Designing a nanobody against a YceI-like domain protein

The target is a lipid/polyisoprenoid-binding YceI-like domain-containing protein from Actinomycetes: MNTTGSNATAIPRLGHYTIDTSRSSIAFTSRHFFNLLPVHGTFGIRAGTVEVAEPLSESSVRVEVDAGSISSGNEQRDAAVRSAKFLDTDRRPLFTFVSERVDTTTVSGTLTACGVERPVSLSIVRSEVAEETFTVRATARIDRTDFGITAARAMAGRVLDLTLEATCVRR

The starting binder is a nanobody (VHH) of 116 residues: QVQLVESGGGLVQPRGSLRLSCAASGFTVSSAWMSWYRQAPGKEREMVSTIEPYVDNANYSDSVKGRFTISRDNAKNTVYLHMNSLKPEDTAVYYCNAYFKNRNPWGQGTQVTVSS

In silico complex, binder last:
């Protein structure tokens, strides 16, 4: 029985983990620039790995996000987001994150989206560690214009608040 | 020292085939994410294919799906890109890339030219 719940500093067993994509997701929230009409949605994780090492700073994370998996509860909007004027998912099917620095509260690295690479920092806000798995919740804030995603600027907010939920299984 | 060396590029006719090789040293390809990218003149570098460590879970850009296959030969510590049904728009410098232990090395590239 868990009496305290998870905390952000729990460290999994050393080793190679794969992300269980069926139990993992990325949620986002965006707002119109001067409008409080938020858009909520998700992206699916295509694949990912975590190497947990000692010292923790030698750990590494790579995540492939399925850009075409956008789901915002509105199919017409989702189709527009996939289109060549926005994400162009037929040509650019993945967002890719690779870590460059890992500590107990932060995973920092490079996000590649729409052909553009930008630094992104993930804040670890919760982790639950078991013998062969761990689950992590992490957050990030992304300005989509940093990636050249400027179409629909008047229709959708510029800044996205992201929550990653990842269940990782030891190999 | 970590190194990636691409080879196998060249001039090929449309609908032809080519196999690119990426020989790795200083790390084991089986335990790394391995990728192919390409860059045509005046265009941004774009992903062609990725393959995750330890397993044959690969992904492809839509422009090459069904025509290109990424694979690795762990005994030779080498990654391949098997290219079939080549088109003039496949003309580019092709780069091998790896990701492991927070390192992201690139090769020098190999030119593929598909005649029009």
């Amino acid at each position: 029985m868990n009496t305290t719940g998870s905390n952000a500093t729990a460290i999994p067993r050393l080793g190679h983990y794969t992300i269980d994509t069926s139990r993992s997701s990325i949620a986002f929230t965006s707002r119109h620039f001067f409008n409080l009409l938020p858009v909520h949605g998700t992206f699916g994780i295509r694949a990912g790995t975590v190497e947990v090492a000692e010292p923790l700073s030698e750990s590494s994370v790579r995540v492939e996000v399925d850009a075409g998996s956008i789901s915002s509860g509105n199919e017409q909007r989702d189709a527009a987001v996939r289109s060549a004027k926005f994400l162009d998912t037929d040509r650019r099917p993945l967002f890719t994150f690779v870590s460059e620095r890992v500590d107990t509260t932060t995973v920092s690295g490079t996000l590649t989206a729409c052909g553009v690479e930008r630094p992104v920092s993930l804040s670890i806000v919760r982790s639950e560690v078991a013998e062969e798995t761990f689950t992590v919740r992490a957050t990030a804030r992304i300005d989509r214009t940093d990636f050249g995603i400027t179409a629909a600027r008047a229709m959708a907010g510029r800044v996205l608040d992201l929550t990653l939920e990842a269940t990782c299984v030891r190999r | 020292q970590v190194q990636l060396v691409e080879s196998g590029g060249g001039l090929v006719q449309p609908r032809g085939s080519l196999r690119l090789s990426c020989a790795a040293s200083g790390f084991t390809v089986s335990s790394a994410w391995m990728s192919w990218y390409r860059q045509a003149p005046g265009k941004e570098r774009e992903m062609v294919s990725t393959i995750e460590p330890y397993v044959d879970n690969a992904n492809y850009s839509d422009s090459v799906k069904g025509r290109f296959t990424i694979s690795r030969d762990n005994a030779k510590n080498t990654v391949y890109l098997h290219m079939n049904s080549l088109k003039p728009e496949d003309t580019a410098v092709y780069y091998c890339n790896a990701y492991f232990k927070n390192r992201n090395p690139w090769g020098q590239g190999t030119q593929v030219t598909v005649s029009s």

The site lies mostly on the target's strands, including H16, R46 to T49, S60 to R62, E64, L94 and V98 to E100, with loop residues such as S59 and D90 to P93 alongside. The binder meets it with W33 from CDR1, much of CDR2, Y99 and N102 from CDR3, and several framework residues. Numbering runs sequentially along each chain and follows no antibody scheme.

All structures and outcomes here are computed predictions, not measurements. Each round edits the baseline, the best design so far, and is compared with it.

Would S35M/N59M be predicted to help or hurt the interaction with the target? Help. In CDR1, the binder's S35 only grazes target R62, while M35 packs against it. In CDR2, M59 keeps the packing that N59 has with target R46 and L94 and adds P93. Long, flexible, nonpolar side chains plausibly suit proline, leucine and the hydrocarbon stems of arginines, though this round cannot divide the credit. Both edits enter the baseline.

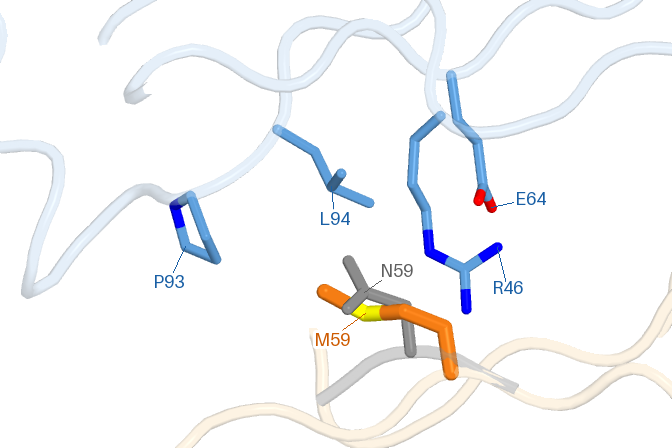
N59M is shown with target R46, E64, P93 and L94, the old side chain in gray, the new one in orange and the target's residues in blue. These views use one predicted model apiece and draw its polar contacts as dashes; the discussion ignores those that don't recur across predictions.

Does M59N make this nanobody a weaker binder in the model? Yes, weaker. The restored asparagine hydrogen-bonds to target R46 and packs on it, but gives up P93 and L94. Nonpolar cover for this patch seems worth more than the polar bond. Since M35 is still present, this round shows that M59 contributes in its own right, and it stays.

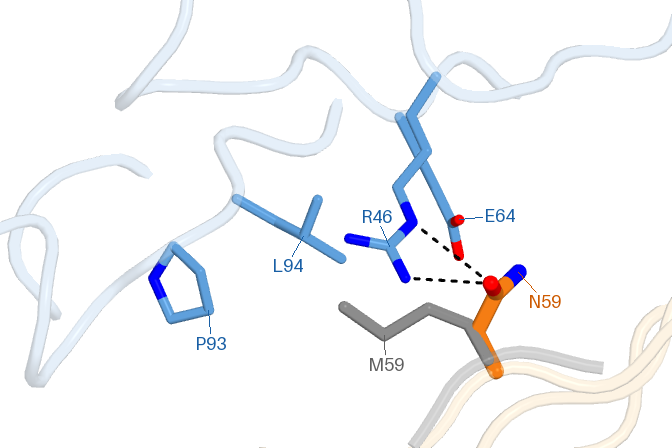
M59N is shown with target R46, E64, P93 and L94.

Would the M35F/Y99T variant be expected to bind less well than the baseline? Yes, much weaker binding is predicted, and the variant has no reliable placement on the target. In the baseline, M35 rests on target R62, while the binder's Y99 lies over target S60, V61, R62 and V98 and hydrogen-bonds to V61 and S99. Threonine may be too small to cover that surface, or phenylalanine too bulky at 35, but the two effects cannot be separated. Neither edit is kept.

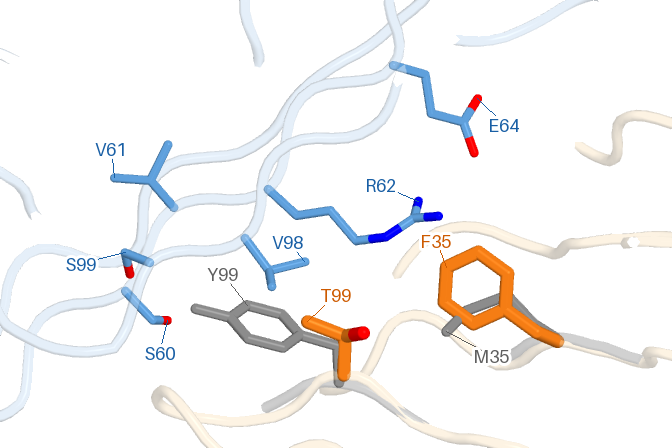
M35F/Y99T is laid onto the baseline's pose, with target S60, V61, R62, E64, V98 and S99.

Is W33M bad news for predicted binding? Yes, very bad news. The binder's W33 spreads across target G48, T49, R62 and E64 and hydrogen-bonds to T49; with methionine, the model cannot settle on a complex. Glycine leaves room on a strand's surface for a broad, flat ring. Methionine has neither that shape nor the ring's NH donor, so being hydrophobic is apparently not enough. W33 stays.

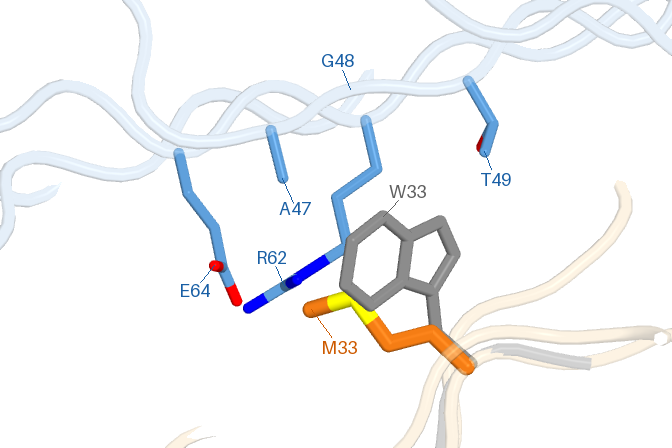
W33M is laid onto the baseline's pose, with target A47, G48, T49, R62 and E64.

With T50I, is the binder expected to become less sticky toward the target? Yes, far less sticky, with no dependable docking arrangement. T50, in CDR2, hydrogen-bonds to target E64. Isoleucine replaces the hydroxyl with a larger hydrocarbon group, which probably crowds the carboxylate while depriving it of a partner. The baseline keeps T50.

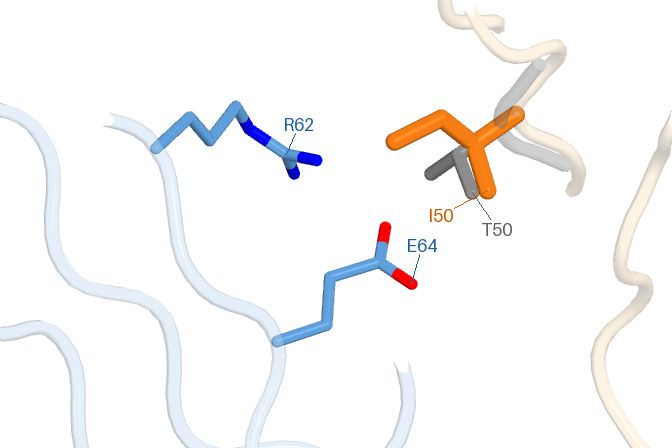
T50I is laid onto the baseline's pose, with target R62 and E64.

Does E52Q/P53L cost us anything in predicted binding? Yes, a loss is predicted. In CDR2, E52 only skims target T18, A47 and T49, whereas Q52 hydrogen-bonds to the backbone of G48. P53 packs on target H16 and T49, while L53 keeps only T49. The binder's Y54 also gains hydrogen bonds to target H16 and E51, and packing on E51. These additions do not yield a better design. Losing proline's fit or rigidity might be why, but neither edit is isolated, and both are dropped.

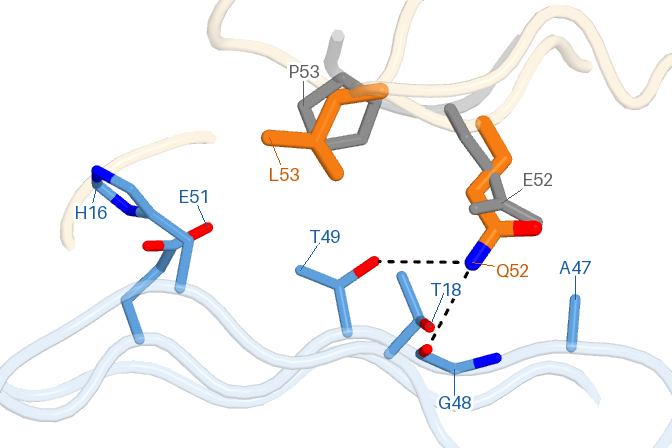
E52Q/P53L is shown with target H16, T18, A47, G48, T49 and E51.

Would E52D help or hurt the modelled interaction? Hurt, and badly: no convincing complex emerges. The edit keeps the negative charge and shortens the side chain by one methylene. Since the binder's E52 makes only glancing contact with target T18, A47 and T49, the contacts do not explain so large a loss. E52 remains.

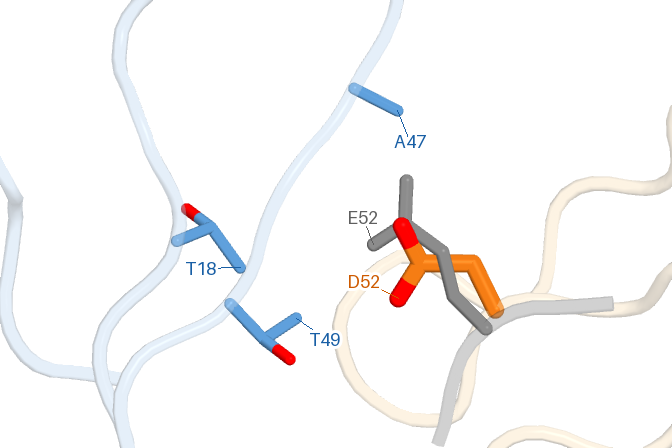
E52D is laid onto the baseline's pose, with target T18, A47 and T49.

Does N102V make the nanobody a weaker binder, as computed? Yes, much weaker. N102, in CDR3, hydrogen-bonds to target S99 and the backbone of S59, and packs on S60 and E100. Valine can form no side-chain hydrogen bonds and merely brushes S59 and S60. This serine-rich edge of the site seems to need a polar partner, and N102 stays.

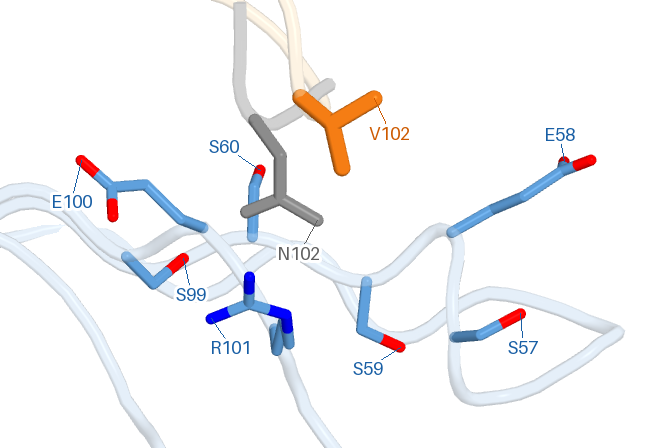
N102V is shown with target S57 to S60 and S99 to R101.

Would the N104V variant be expected to bind less well than the baseline? No; better binding is predicted. Neither asparagine nor valine at this CDR3 position keeps a steady contact with the target, so the contacts offer no explanation. An indirect effect on the loop's shape is possible, but that is a guess. V104 joins M35 and M59 in the baseline.

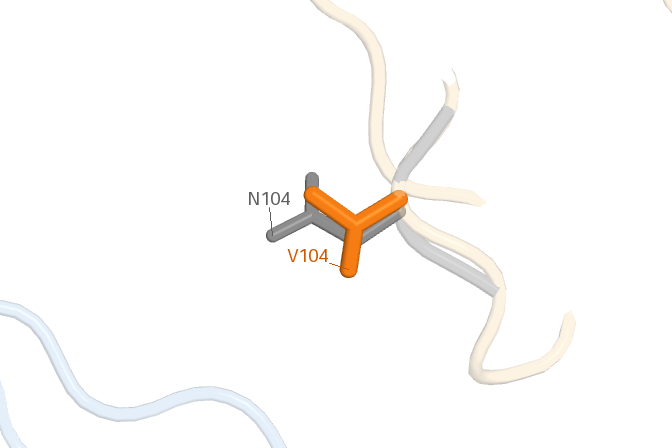
N104V is shown alone, with no target residue close enough to be drawn.

Is Y99F bad news for the binder's predicted affinity? No, it's good news. Phenylalanine keeps the tyrosine's packing on target S60, V61, R62 and V98, while the hydrogen bonds to S99 and to the V61 and S99 backbone disappear. The ring therefore seems to be what matters. A buried hydroxyl must give up its bonds to water, and here it may not recover that cost. F99 is carried forward.

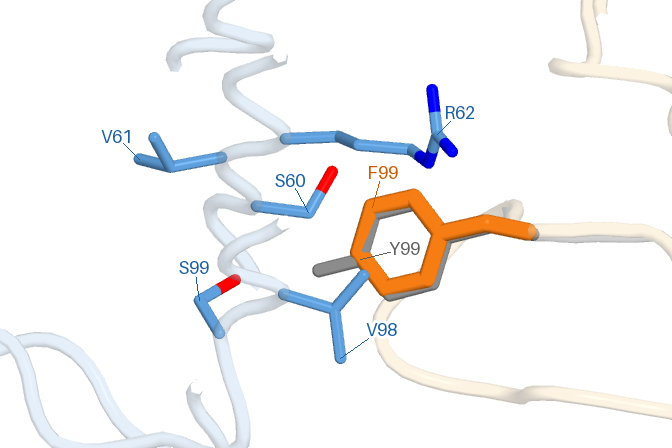
Y99F is shown with target S60, V61, R62, V98 and S99.

With F99L, does the modelled binder become less sticky toward the target? Yes, far less sticky, and its position on the target becomes uncertain. Leucine is nonpolar too, but smaller and not flat. It probably cannot span target S60, V61, R62 and V98 as either aromatic ring does. The baseline retains F99.

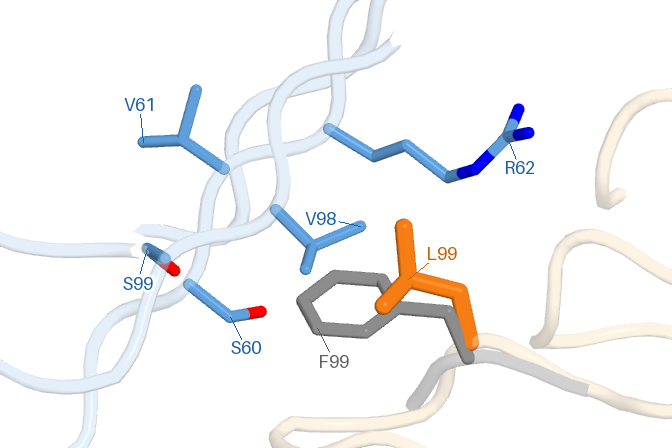
F99L is laid onto the baseline's pose, with target S60, V61, R62, V98 and S99.

Does W33Q/P53H cost us anything in computed binding? Yes, a great deal, and no trustworthy complex is predicted. In the baseline, W33 covers target A47, G48, T49, R62 and E64, and P53 sits against H16 and T49. Glutamine can donate a hydrogen bond but lacks the ring's area, while histidine removes proline's backbone constraint. The earlier W33M result makes losing tryptophan a plausible cause, though P53H may contribute. Both edits are discarded.

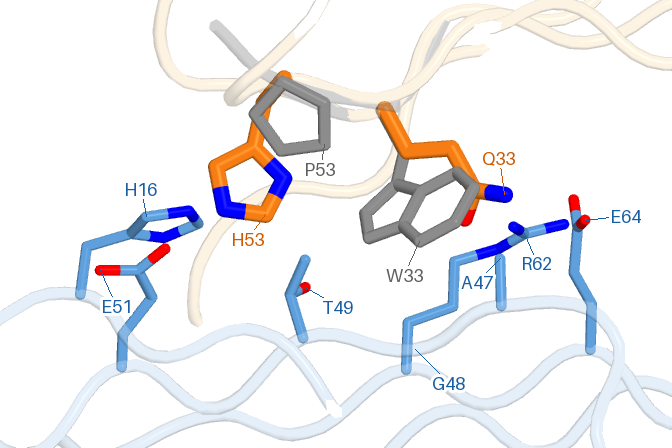
W33Q/P53H is laid onto the baseline's pose, with target H16, A47 to T49, E51, R62 and E64.

Would W33D be expected to help or hurt the interaction? Hurt, severely, again leaving the binding arrangement unresolved. Aspartate removes the ring that covers the target's A47 to T49 stretch and R62, and it may bring a negative charge near E64. Since uncharged methionine also fares badly, loss of the ring is the simpler explanation. W33 stays.

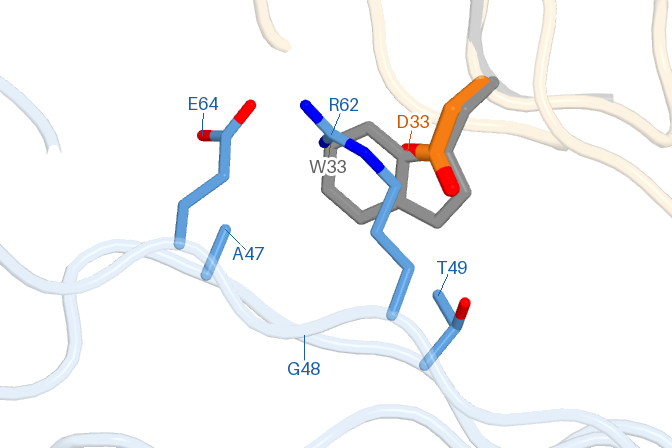
W33D is laid onto the baseline's pose, with target A47, G48, T49, R62 and E64.

Does Y54F make this a weaker binder in the prediction? Yes, weaker. Both rings at this CDR2 position pack on target H16, so the contacts do not account for the difference. The hydroxyl may suit the polar surroundings near H16 and E51, although it makes no steady bond to them in the baseline. The same substitution that helps at 99 hurts here, and Y54 is retained.

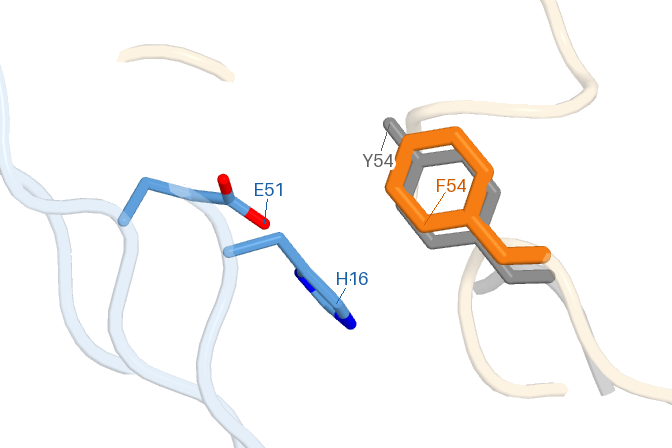
Y54F is shown with target H16 and E51.

Would the M35S variant be expected to bind less well than the baseline? Yes, weaker binding is predicted. Methionine packs on target R62, while the original serine hardly reaches it. This reversal isolates the other edit from the first round and suggests that M35 earns its place by filling the space beside the arginine. M35 stays.

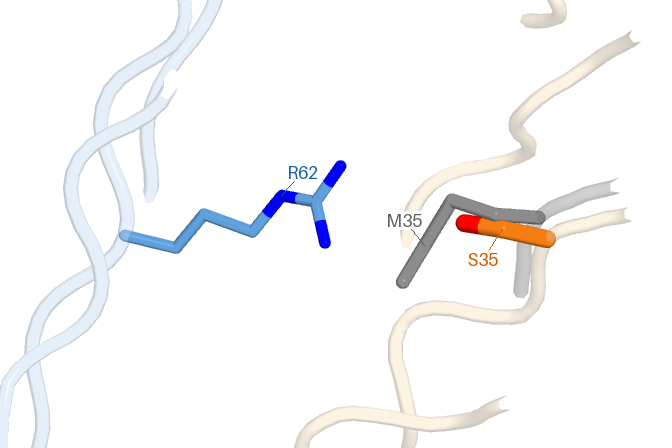
M35S is shown with target R62.

Is F99I bad news for modelled binding? Yes, very bad news, with no secure placement on the target. Isoleucine branches close to the backbone and offers no flat face to target S60, V61, R62 and V98. Together with leucine's result, this suggests a need for an aromatic ring's size and shape. F99 remains.

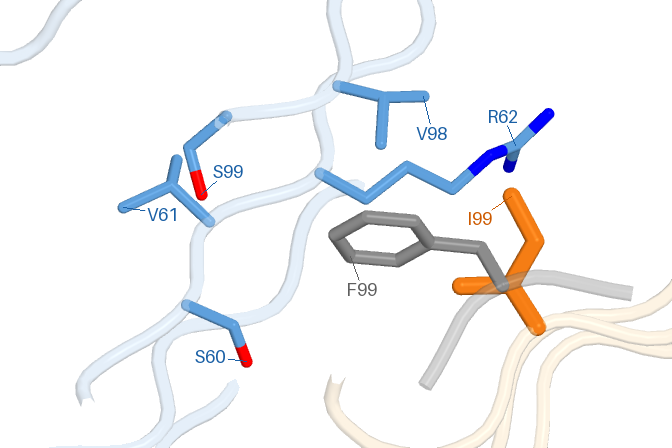
F99I is laid onto the baseline's pose, with target S60, V61, R62, V98 and S99.

With N102Q, is the binder predicted to become less sticky? Yes, much less sticky. Glutamine keeps the hydrogen bond to the target's S59 backbone and the packing on S60, S99 and E100, and adds packing on S59. However, it loses the hydrogen bond to S99, as valine does. The extra methylene may put the amide out of register, so polarity alone seems insufficient. N102 is kept.

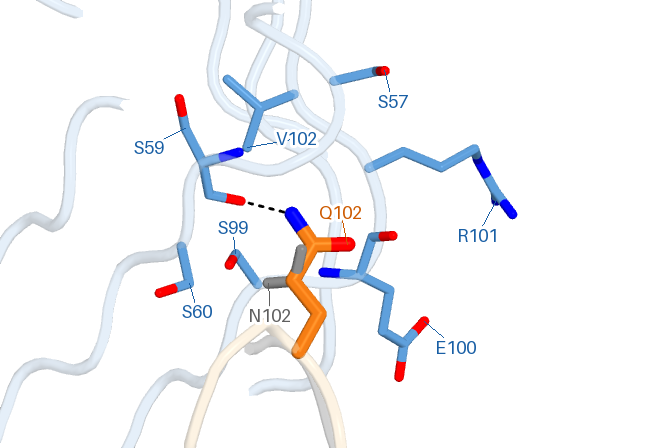
N102Q is shown with target S57, S59, S60 and S99 to V102.

Does T50S cost us anything in predicted binding? No real cost; modelled binding holds about level. Serine preserves the hydrogen bond to target E64, although threonine's packing on E64 is lost, as is the contact between binder M59 and target P93. Set beside T50I, this suggests that the hydroxyl matters more than the methyl group. With no clear gain, the baseline keeps T50.

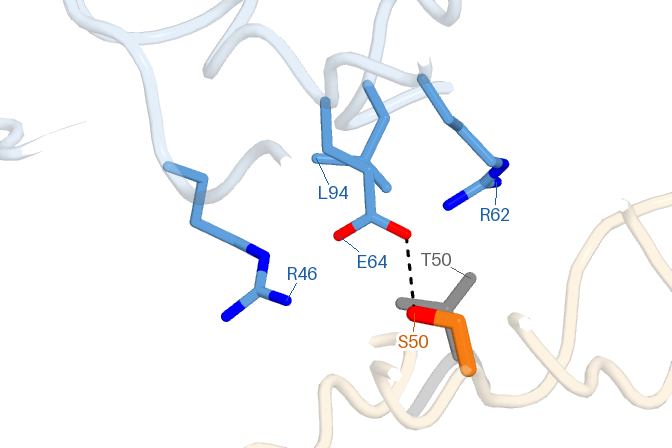
T50S is shown with target R46, R62, E64 and L94.

The best design overall is S35M/N59M/Y99F/N104V, which has a confidently modelled interface and is predicted to bind far better than the start: QVQLVESGGGLVQPRGSLRLSCAASGFTVSSAWMMWYRQAPGKEREMVSTIEPYVDNAMYSDSVKGRFTISRDNAKNTVYLHMNSLKPEDTAVYYCNAFFKNRVPWGQGTQVTVSS

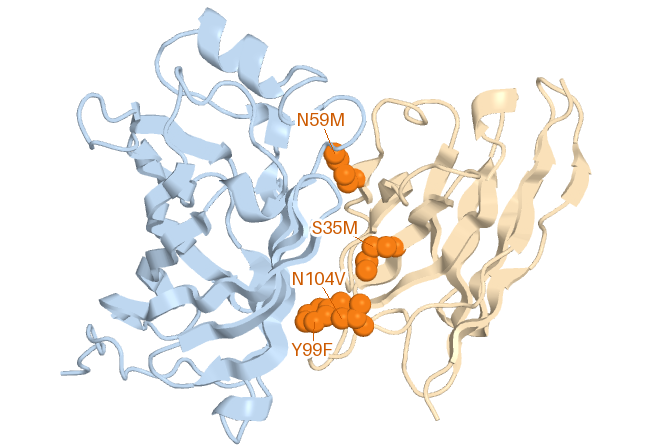
The whole final complex is shown with the target in pale blue, the binder in pale orange and the side chains that differ from the start as orange spheres.

For this target, the predictions favor two aromatic anchors on the binder: tryptophan at 33 over the target's A47 to T49 stretch, R62 and E64, and phenylalanine, ahead of tyrosine, at 99 over target S60 to R62 and V98. Around them they favor methionine at 35 against target R62 and at 59 against R46, P93 and L94. The polar needs are specific: threonine or serine at 50 for target E64, and asparagine at 102 for target S59 and S99.

The predictions also favor keeping the binder's E52 and Y54 and placing valine at 104, for reasons the contacts leave open. P53 is retained but never changed alone. In the framework, E44 forms a salt bridge with target R92, M47 packs on P93 and L94, and D62 lies near the like-charged D90, but none of these is tested.

The changes to avoid, by these predictions, are nonaromatic side chains at 33 or 99, nonpolar ones at 50 or 102, and even small changes of length such as E52D and N102Q. Extra hydrogen bonds do not by themselves improve predicted binding here, and a close fit of shape often appears to count for more.